The target is a chain-length determining protein from Campylobacter, or possibly one domain of it. Its site is mostly helical, with aliphatic and aromatic side chains lying among charged ones. The binder is a 71-residue minibinder that meets this site with two helices joined by a loop.

Target sequence: MQDKNVVKQKIEAILKARGEFFTELDRQVPKKNGTDVFDFDAVKKADLKEIYARFYAYDYSLRKLLPDVYDAFDVNFNV

Starting binder: SNKGYKIFMRHLYSAFRENSKLVLELADLLEEKAPELKEKVEEIREEMEALRKQIEELYEEIFEEEDDDDQ

Backbone model:
């Protein structure tokens, strides 16, 4: 009945946590010349580059899941 | 510098941990709600869990070595 509201709250929390991840990166990693692309070579932190690469793939898999969640629970989201 | 980087990495890890916990809970809810999607959800869950494990292993190396990285 109100599982739609619970799902919406979880999606909001997921997107907030995802946003915090990128906000922390933005604080530490410069962008490539005139772009929004992170320049991990400029910071010379190989472990951070590797973590970002896996998180990016993880985030892509998450983004494959979300449309089915939106459809199954009839949730509209603008983030 | 190195201490600041480790604090940054812990914050980044915390954000990732919260995200991954909530996503797994969401996948469970989707499987329950839409059982016809079970195979698709399980495939995506396996992909995400494999990536999550790889991320966790990278963080374990960072945190395990944090006392040794001050050289």
């Amino acid at each position: 009945m109100q599982d739609k509201n619970v799902v919406k709250q979880k999606i909001e929390a997921i997107l907030k946590a995802r946003g915090e991840f990128f906000t922390e990166l933005d604080r530490q990693v410069p962008k490539k010349n005139g772009t929004d692309v992170f320049d991990f070579d400029a910071v010379k932190k190989a472990d951070l580059k590797e973590i970002y690469a896996r998180f990016y793939a993880y985030d892509y898999s998450l983004r494959k899941l979300l449309p089915d969640v939106y459809d199954a629970f009839d949730v509209n989201f603008n983030v | 510098s190195n201490k600041g980087y480790k604090i940054f990495m812990r914050h980044l890890y915390s954000a990732f941990r919260e995200n991954s916990k909530l996503v797994l809970e969401l996948a469970d809810l989707l499987e329950e709600k839409a059982p016809e999607l079970k195979e698709k959800v399980e495939e995506i869950r396996e992909e995400m869990e494999a990536l999550r494990k790889q991320i966790e292993e990278l963080y374990e190396e960072i945190f395990e070595e944090e006392d040794d990285d001050d050289q």

All structures and binding effects here come from computation, not measurement. Each mutant is built on the best design so far, called the working design, and mutations always refer to the binder.

## Mutant 1: I55M

I55, in helix 2, rests against target R54 and F55. The I55M mutant is predicted to bind about as well as the starting binder. Methionine also reaches target I51, but one hydrophobic side chain seems to serve as well as the other, so isoleucine stays.

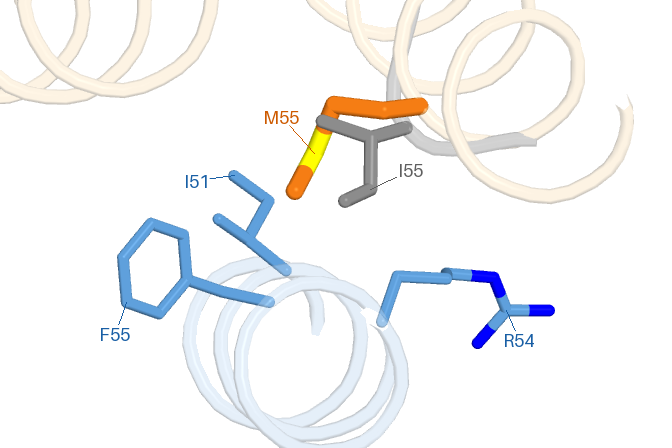
I55M beside target I51, R54 and F55, with the old side chain gray, the new one orange and target residues blue. These views use one predicted model apiece and draw its polar contacts as dashes; the text follows the consensus of the predictions, so the two can differ.

## Mutant 2: L26K

L26, in helix 1, sits against target I11, I14 and V69. What L26K does is sharply reduce predicted binding. The mutant cannot be placed reliably on the target, probably because burying a charge in this hydrophobic patch is costly. Leucine stays.

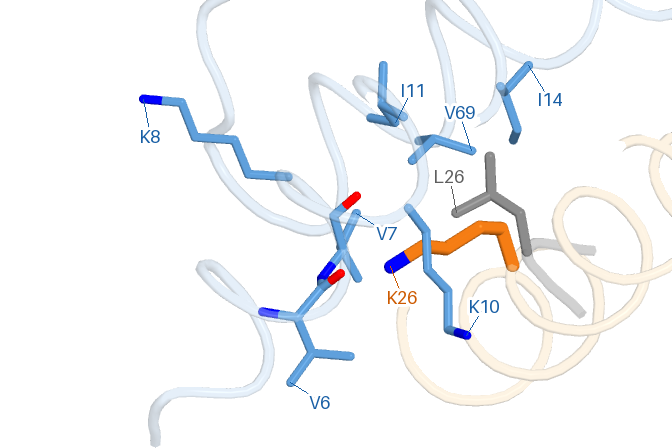
L26K laid onto the earlier design's pose, near target K10, I11, I14 and V69.

## Mutant 3: L12I/V23L

In helix 1, L12 touches target F21 and L25, while V23 touches I14 and L62. Set against the working design, L12I/V23L is inferior in modelled binding and is dropped. I12 trades target L25 for E24, and L23 trades L62 for Y58. Both remain hydrophobic, which suggests a problem of shape at one or both positions.

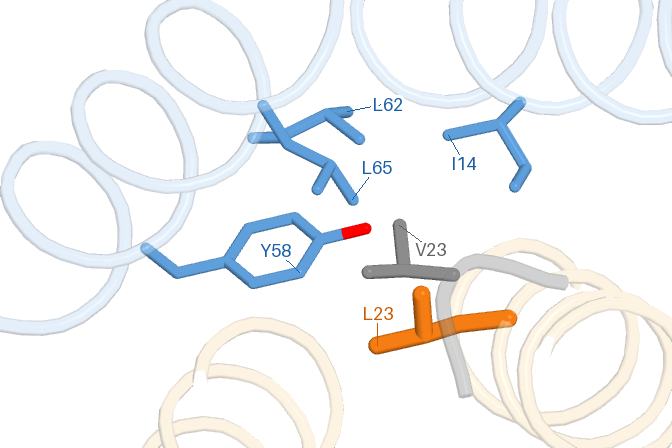
V23L with target I14, Y58, L62 and L65.

## Mutant 4: L12F/E25R

L12 lies on target F21 and L25, and binder E25, further along helix 1, forms a salt bridge with target K10. L12F/E25R is expected to strongly disfavor complex formation and is discarded. No reliable pose emerges. Arginine may repel K10 and phenylalanine may crowd its neighbors, but the effects cannot be separated.

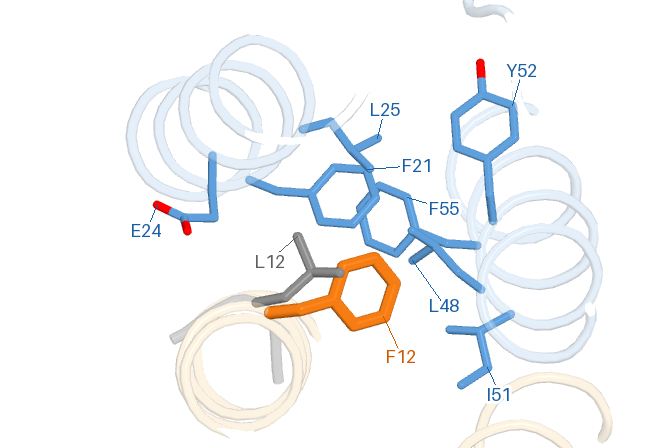
L12F among target F21, L25, L48, I51 and F55.

## Mutant 5: V23Y/M48E

V23 contacts target I14 and L62, while M48, in helix 2, contacts Y58, S61 and L62. The V23Y/M48E mutant is predicted to bind far worse, and neither change is kept. Its placement is uncertain, but a bulky ring and a new charge could both disturb the packing around target L62.

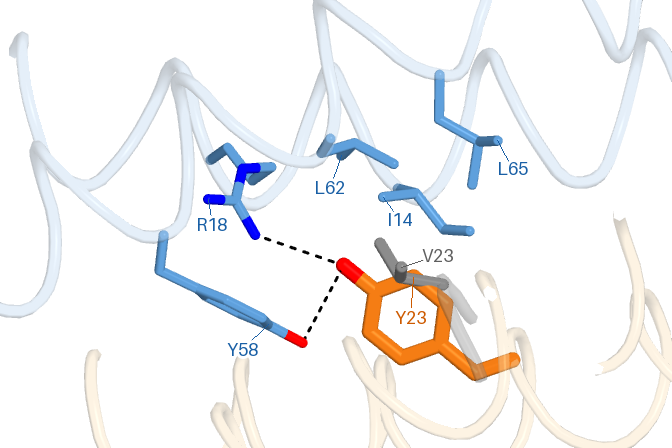
V23Y near target I14, R18, Y58, L62 and L65.

## Mutant 6: L12F/L58N

L12 meets target F21 and L25, and L58, in helix 2, meets E50 and I51. The computed effect of L12F/L58N is to reduce binding, so both leucines stay. F12 touches target F21, I51 and F55, while N58 gives up its packing for a hydrogen bond to R54. Helix 1 loses contacts with target A17, E20 and E24, perhaps because the larger ring displaces it.

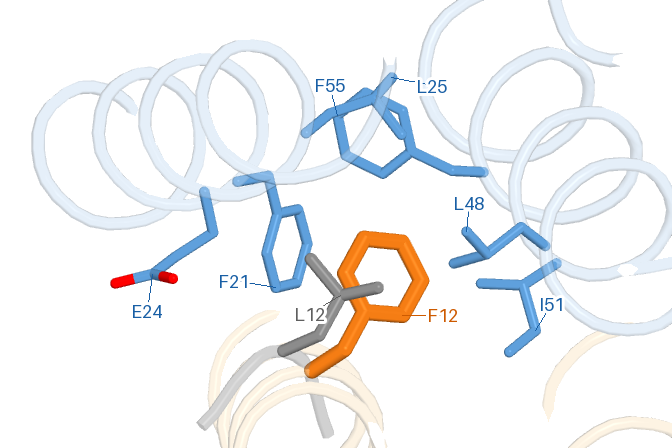
L12F with target F21, E24, L25, I51 and F55.

## Mutant 7: F8I/M48N

F8, in helix 1, covers target E24, L25, Q28 and L48, and M48 lies against Y58, S61 and L62. Compared with the working design, F8I/M48N shows inferior predicted binding and is set aside. I8 retains only target E24 and Q28, and N48 only Y58. Lost packing against the target's leucines is a plausible cause.

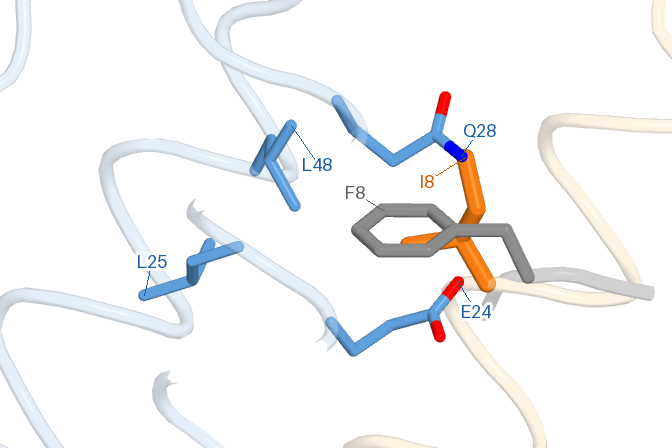
F8I beside target E24, L25, Q28 and L48.

## Mutant 8: N19Y

N19, in helix 1, only grazes target I14, A17, R18, F55, Y58 and L62. N19Y is predicted to favor complex formation. The tyrosine nestles against target I14, R18, F55, Y58 and L62 and hydrogen bonds to D59. Its ring probably fills space that asparagine leaves open, while its hydroxyl finds a polar partner. This mutant becomes the working design.

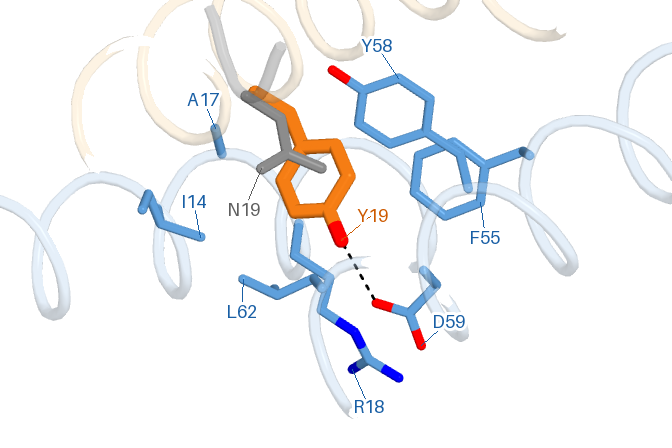
N19Y among target I14, R18, F55, Y58, D59 and L62.

## Mutant 9: L26E

In the new working design, L26 touches target K10, I14 and V69. The L26E mutant binds worse in the model and is dropped. Glutamate keeps I14 and V69 but forms no salt bridge with K10. With both charges now disfavored, the position appears to need a nonpolar side chain.

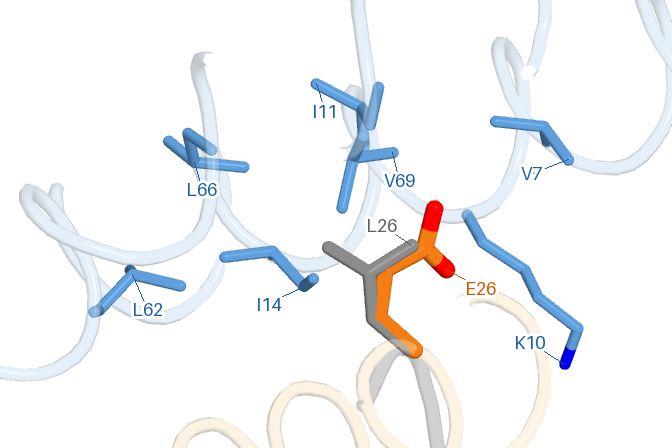
L26E near target K10, I11, I14 and V69.

## Mutant 10: F16L/I44V

F16, in helix 1, meets the target aromatics F21, F55 and Y58, while I44, in helix 2, meets S61, K64 and L65. What F16L/I44V does is greatly weaken predicted binding, so it is discarded. L16 loses target F21, and V44 keeps only L65. Shrinking both side chains may leave the interface underfilled.

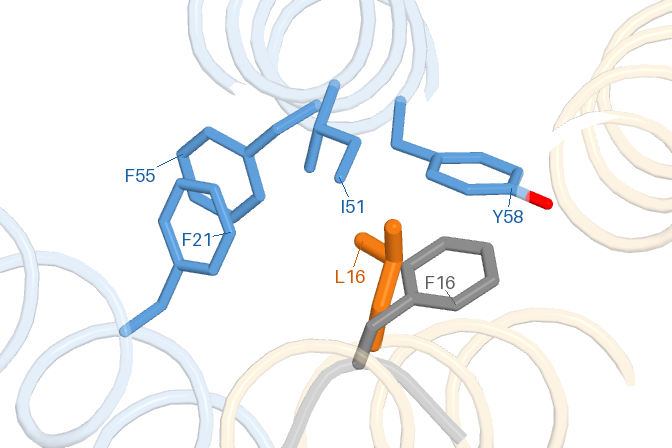
F16L with target F21, I51, F55 and Y58.

## Mutant 11: L12I

L12, which rests on target F21 and L25, now changes alone. Next to the working design, L12I has inferior computed binding, and leucine stays. Isoleucine keeps both contacts and adds target E24, but binder A15 loses target E20 and binder F16 loses F21. Branching closer to the backbone may unsettle the neighboring packing.

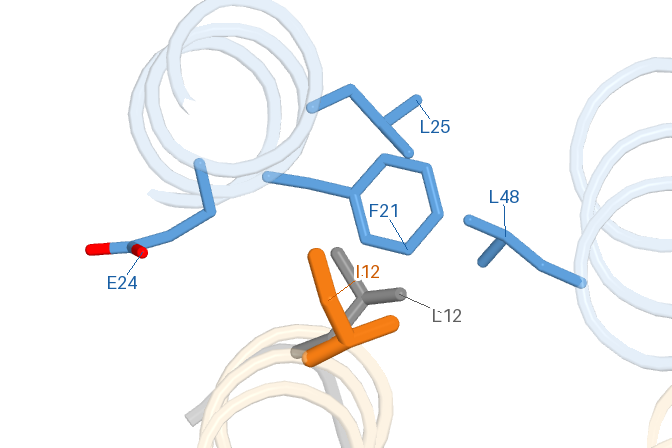
L12I beside target F21, E24, L25 and L48.

## Mutant 12: M9S

M9, in helix 1, only brushes target L48 and I51 in the working design. M9S is expected to disfavor complex formation and is not kept. Serine makes no stable target contact. So small a contact change explains little, though serine's weaker tendency to form helices could contribute.

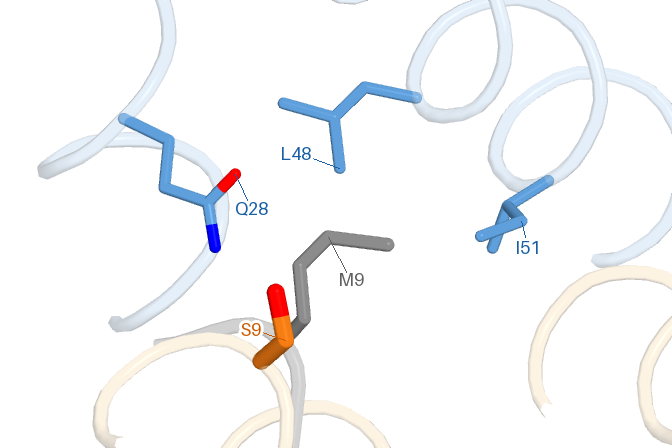
M9S near target Q28, L48 and I51.

## Mutant 13: L37I/I44T

L37, in the loop, touches target D68, and I44 touches S61, K64 and L65. The L37I/I44T mutant is predicted to bind better and becomes the working design. I37 keeps D68, T44 keeps S61 and L65, and binder K33 gains a salt bridge with target D3. That bridge may help, but the contacts at the mutated positions do not explain the gain.

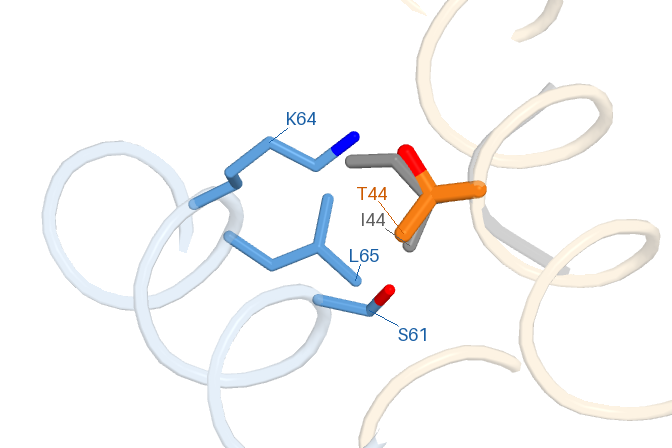
I44T with target S61, K64 and L65.

## Mutant 14: F16W/L58T

F16 now lies against target F21 and F55, and L58 against E50 and I51. The modelled effect of F16W/L58T is to boost binding, and both mutations carry forward. W16 spans target F21, F55 and Y58, while T58 touches D47 and I51. The broader ring may suit the aromatic patch, although threonine could also be responsible.

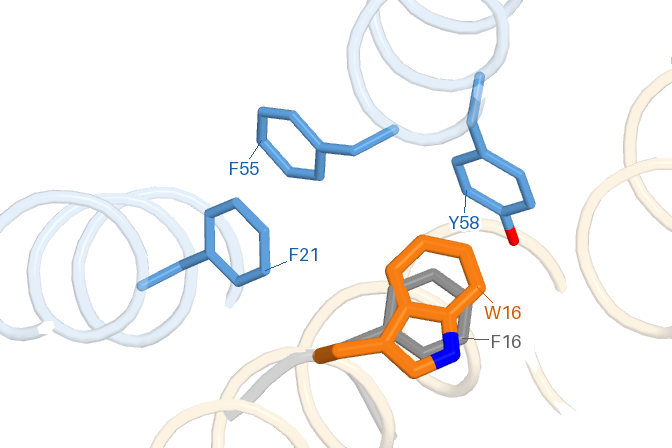
F16W against target F21, F55 and Y58.

## Mutant 15: E18Y/I55F

E18, in helix 1, contacts target A17, and I55 contacts R54. Weighed against the working design, E18Y/I55F is inferior in predicted binding and is dropped. Y18 hardly reaches A17. The new phenylalanine touches target F21, I51 and R54, but binder L51 loses R54 and binder T58 loses D47. The ring may gain its contacts at its neighbors' expense.

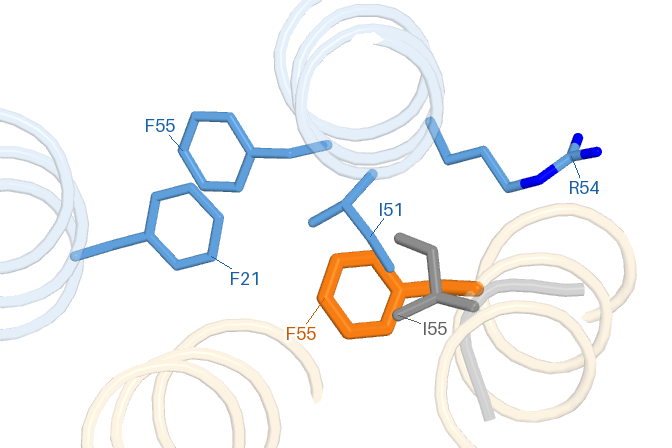
I55F among target F21, I51, R54 and F55.

## Mutant 16: Y19K/E47N

Y19 sits among target I14, A17, R18, F55, Y58 and L62 and hydrogen bonds to D59. E47, in helix 2, hydrogen bonds to target S61 and forms a salt bridge with K64. Y19K/E47N is predicted to strongly disfavor complex formation and is discarded.

The binder shifts. K19 pairs with target D59 but lies near the positive R18 and loses F55, while N47 keeps the S61 bond without the K64 bridge. Repulsion and the lost interactions probably outweigh the new ion pair.

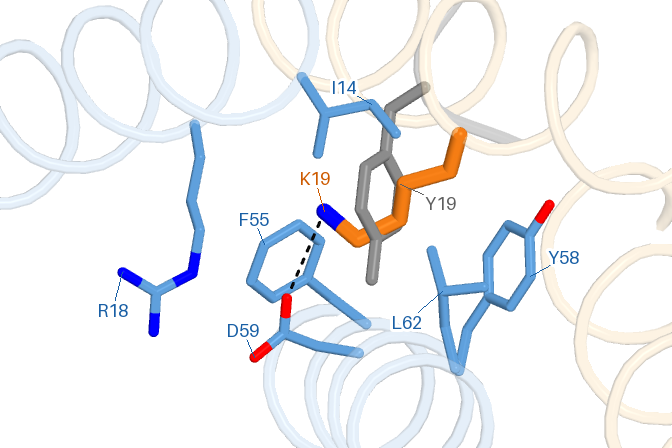
Y19K, with the old binder laid onto the new pose, near target R18, F55, Y58 and D59.

## Mutant 17: W16F/L51K

W16 touches target F21, F55 and Y58, and L51, in helix 2, touches R54, A57 and Y58. The W16F/L51K mutant is computed to bind worse and is not kept. F16 retains the aromatic contacts and adds target I51 and R54. K51 hydrogen bonds to target S61 and the A57 backbone but leaves R54. Lysine may be poorly suited beside that arginine, or the smaller ring may fit less well.

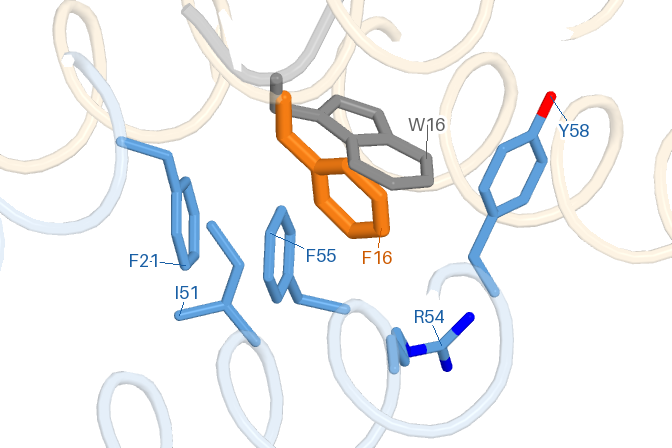
W16F with target F21, I51, R54, F55 and Y58.

## The resulting design

The best design is mutant 14, carrying F16W/N19Y/L37I/I44T/L58T. It is predicted to bind far better than the starting binder, and its interface is modelled with confidence.

Final binder: SNKGYKIFMRHLYSAWREYSKLVLELADLLEEKAPEIKEKVEETREEMEALRKQIEETYEEIFEEEDDDDQ

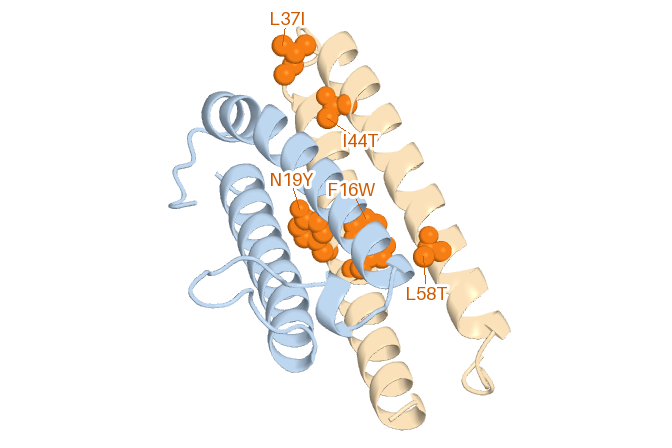
The final complex, with the target pale blue, the binder pale orange and side chains that differ from the start as orange spheres.

## What this target wants

The predictions favor an aromatic center on binder helix 1. The clearest case is tyrosine at 19, which packs among target I14, F55, Y58 and L62 and bonds to D59. A large aromatic at 16 covers target F21, F55 and Y58, though tryptophan's advantage appears only alongside L58T.

Around this center, single mutations support the binder's M9, L12 and L26, while position 55 accepts isoleucine or methionine. Paired mutations suggest, less firmly, keeping its hydrophobic F8, V23, M48 and L51, and its acidic E25 and E47 opposite target K10 and K64. Threonine is accommodated at 44 and 58.

The predictions disfavor either charge at 26, isoleucine at 12 and serine at 9. More tentatively, they disfavor extra bulk at 12 or 23 and positive side chains facing target K10, R18 or R54. A new contact is most promising when it leaves the surrounding packing intact.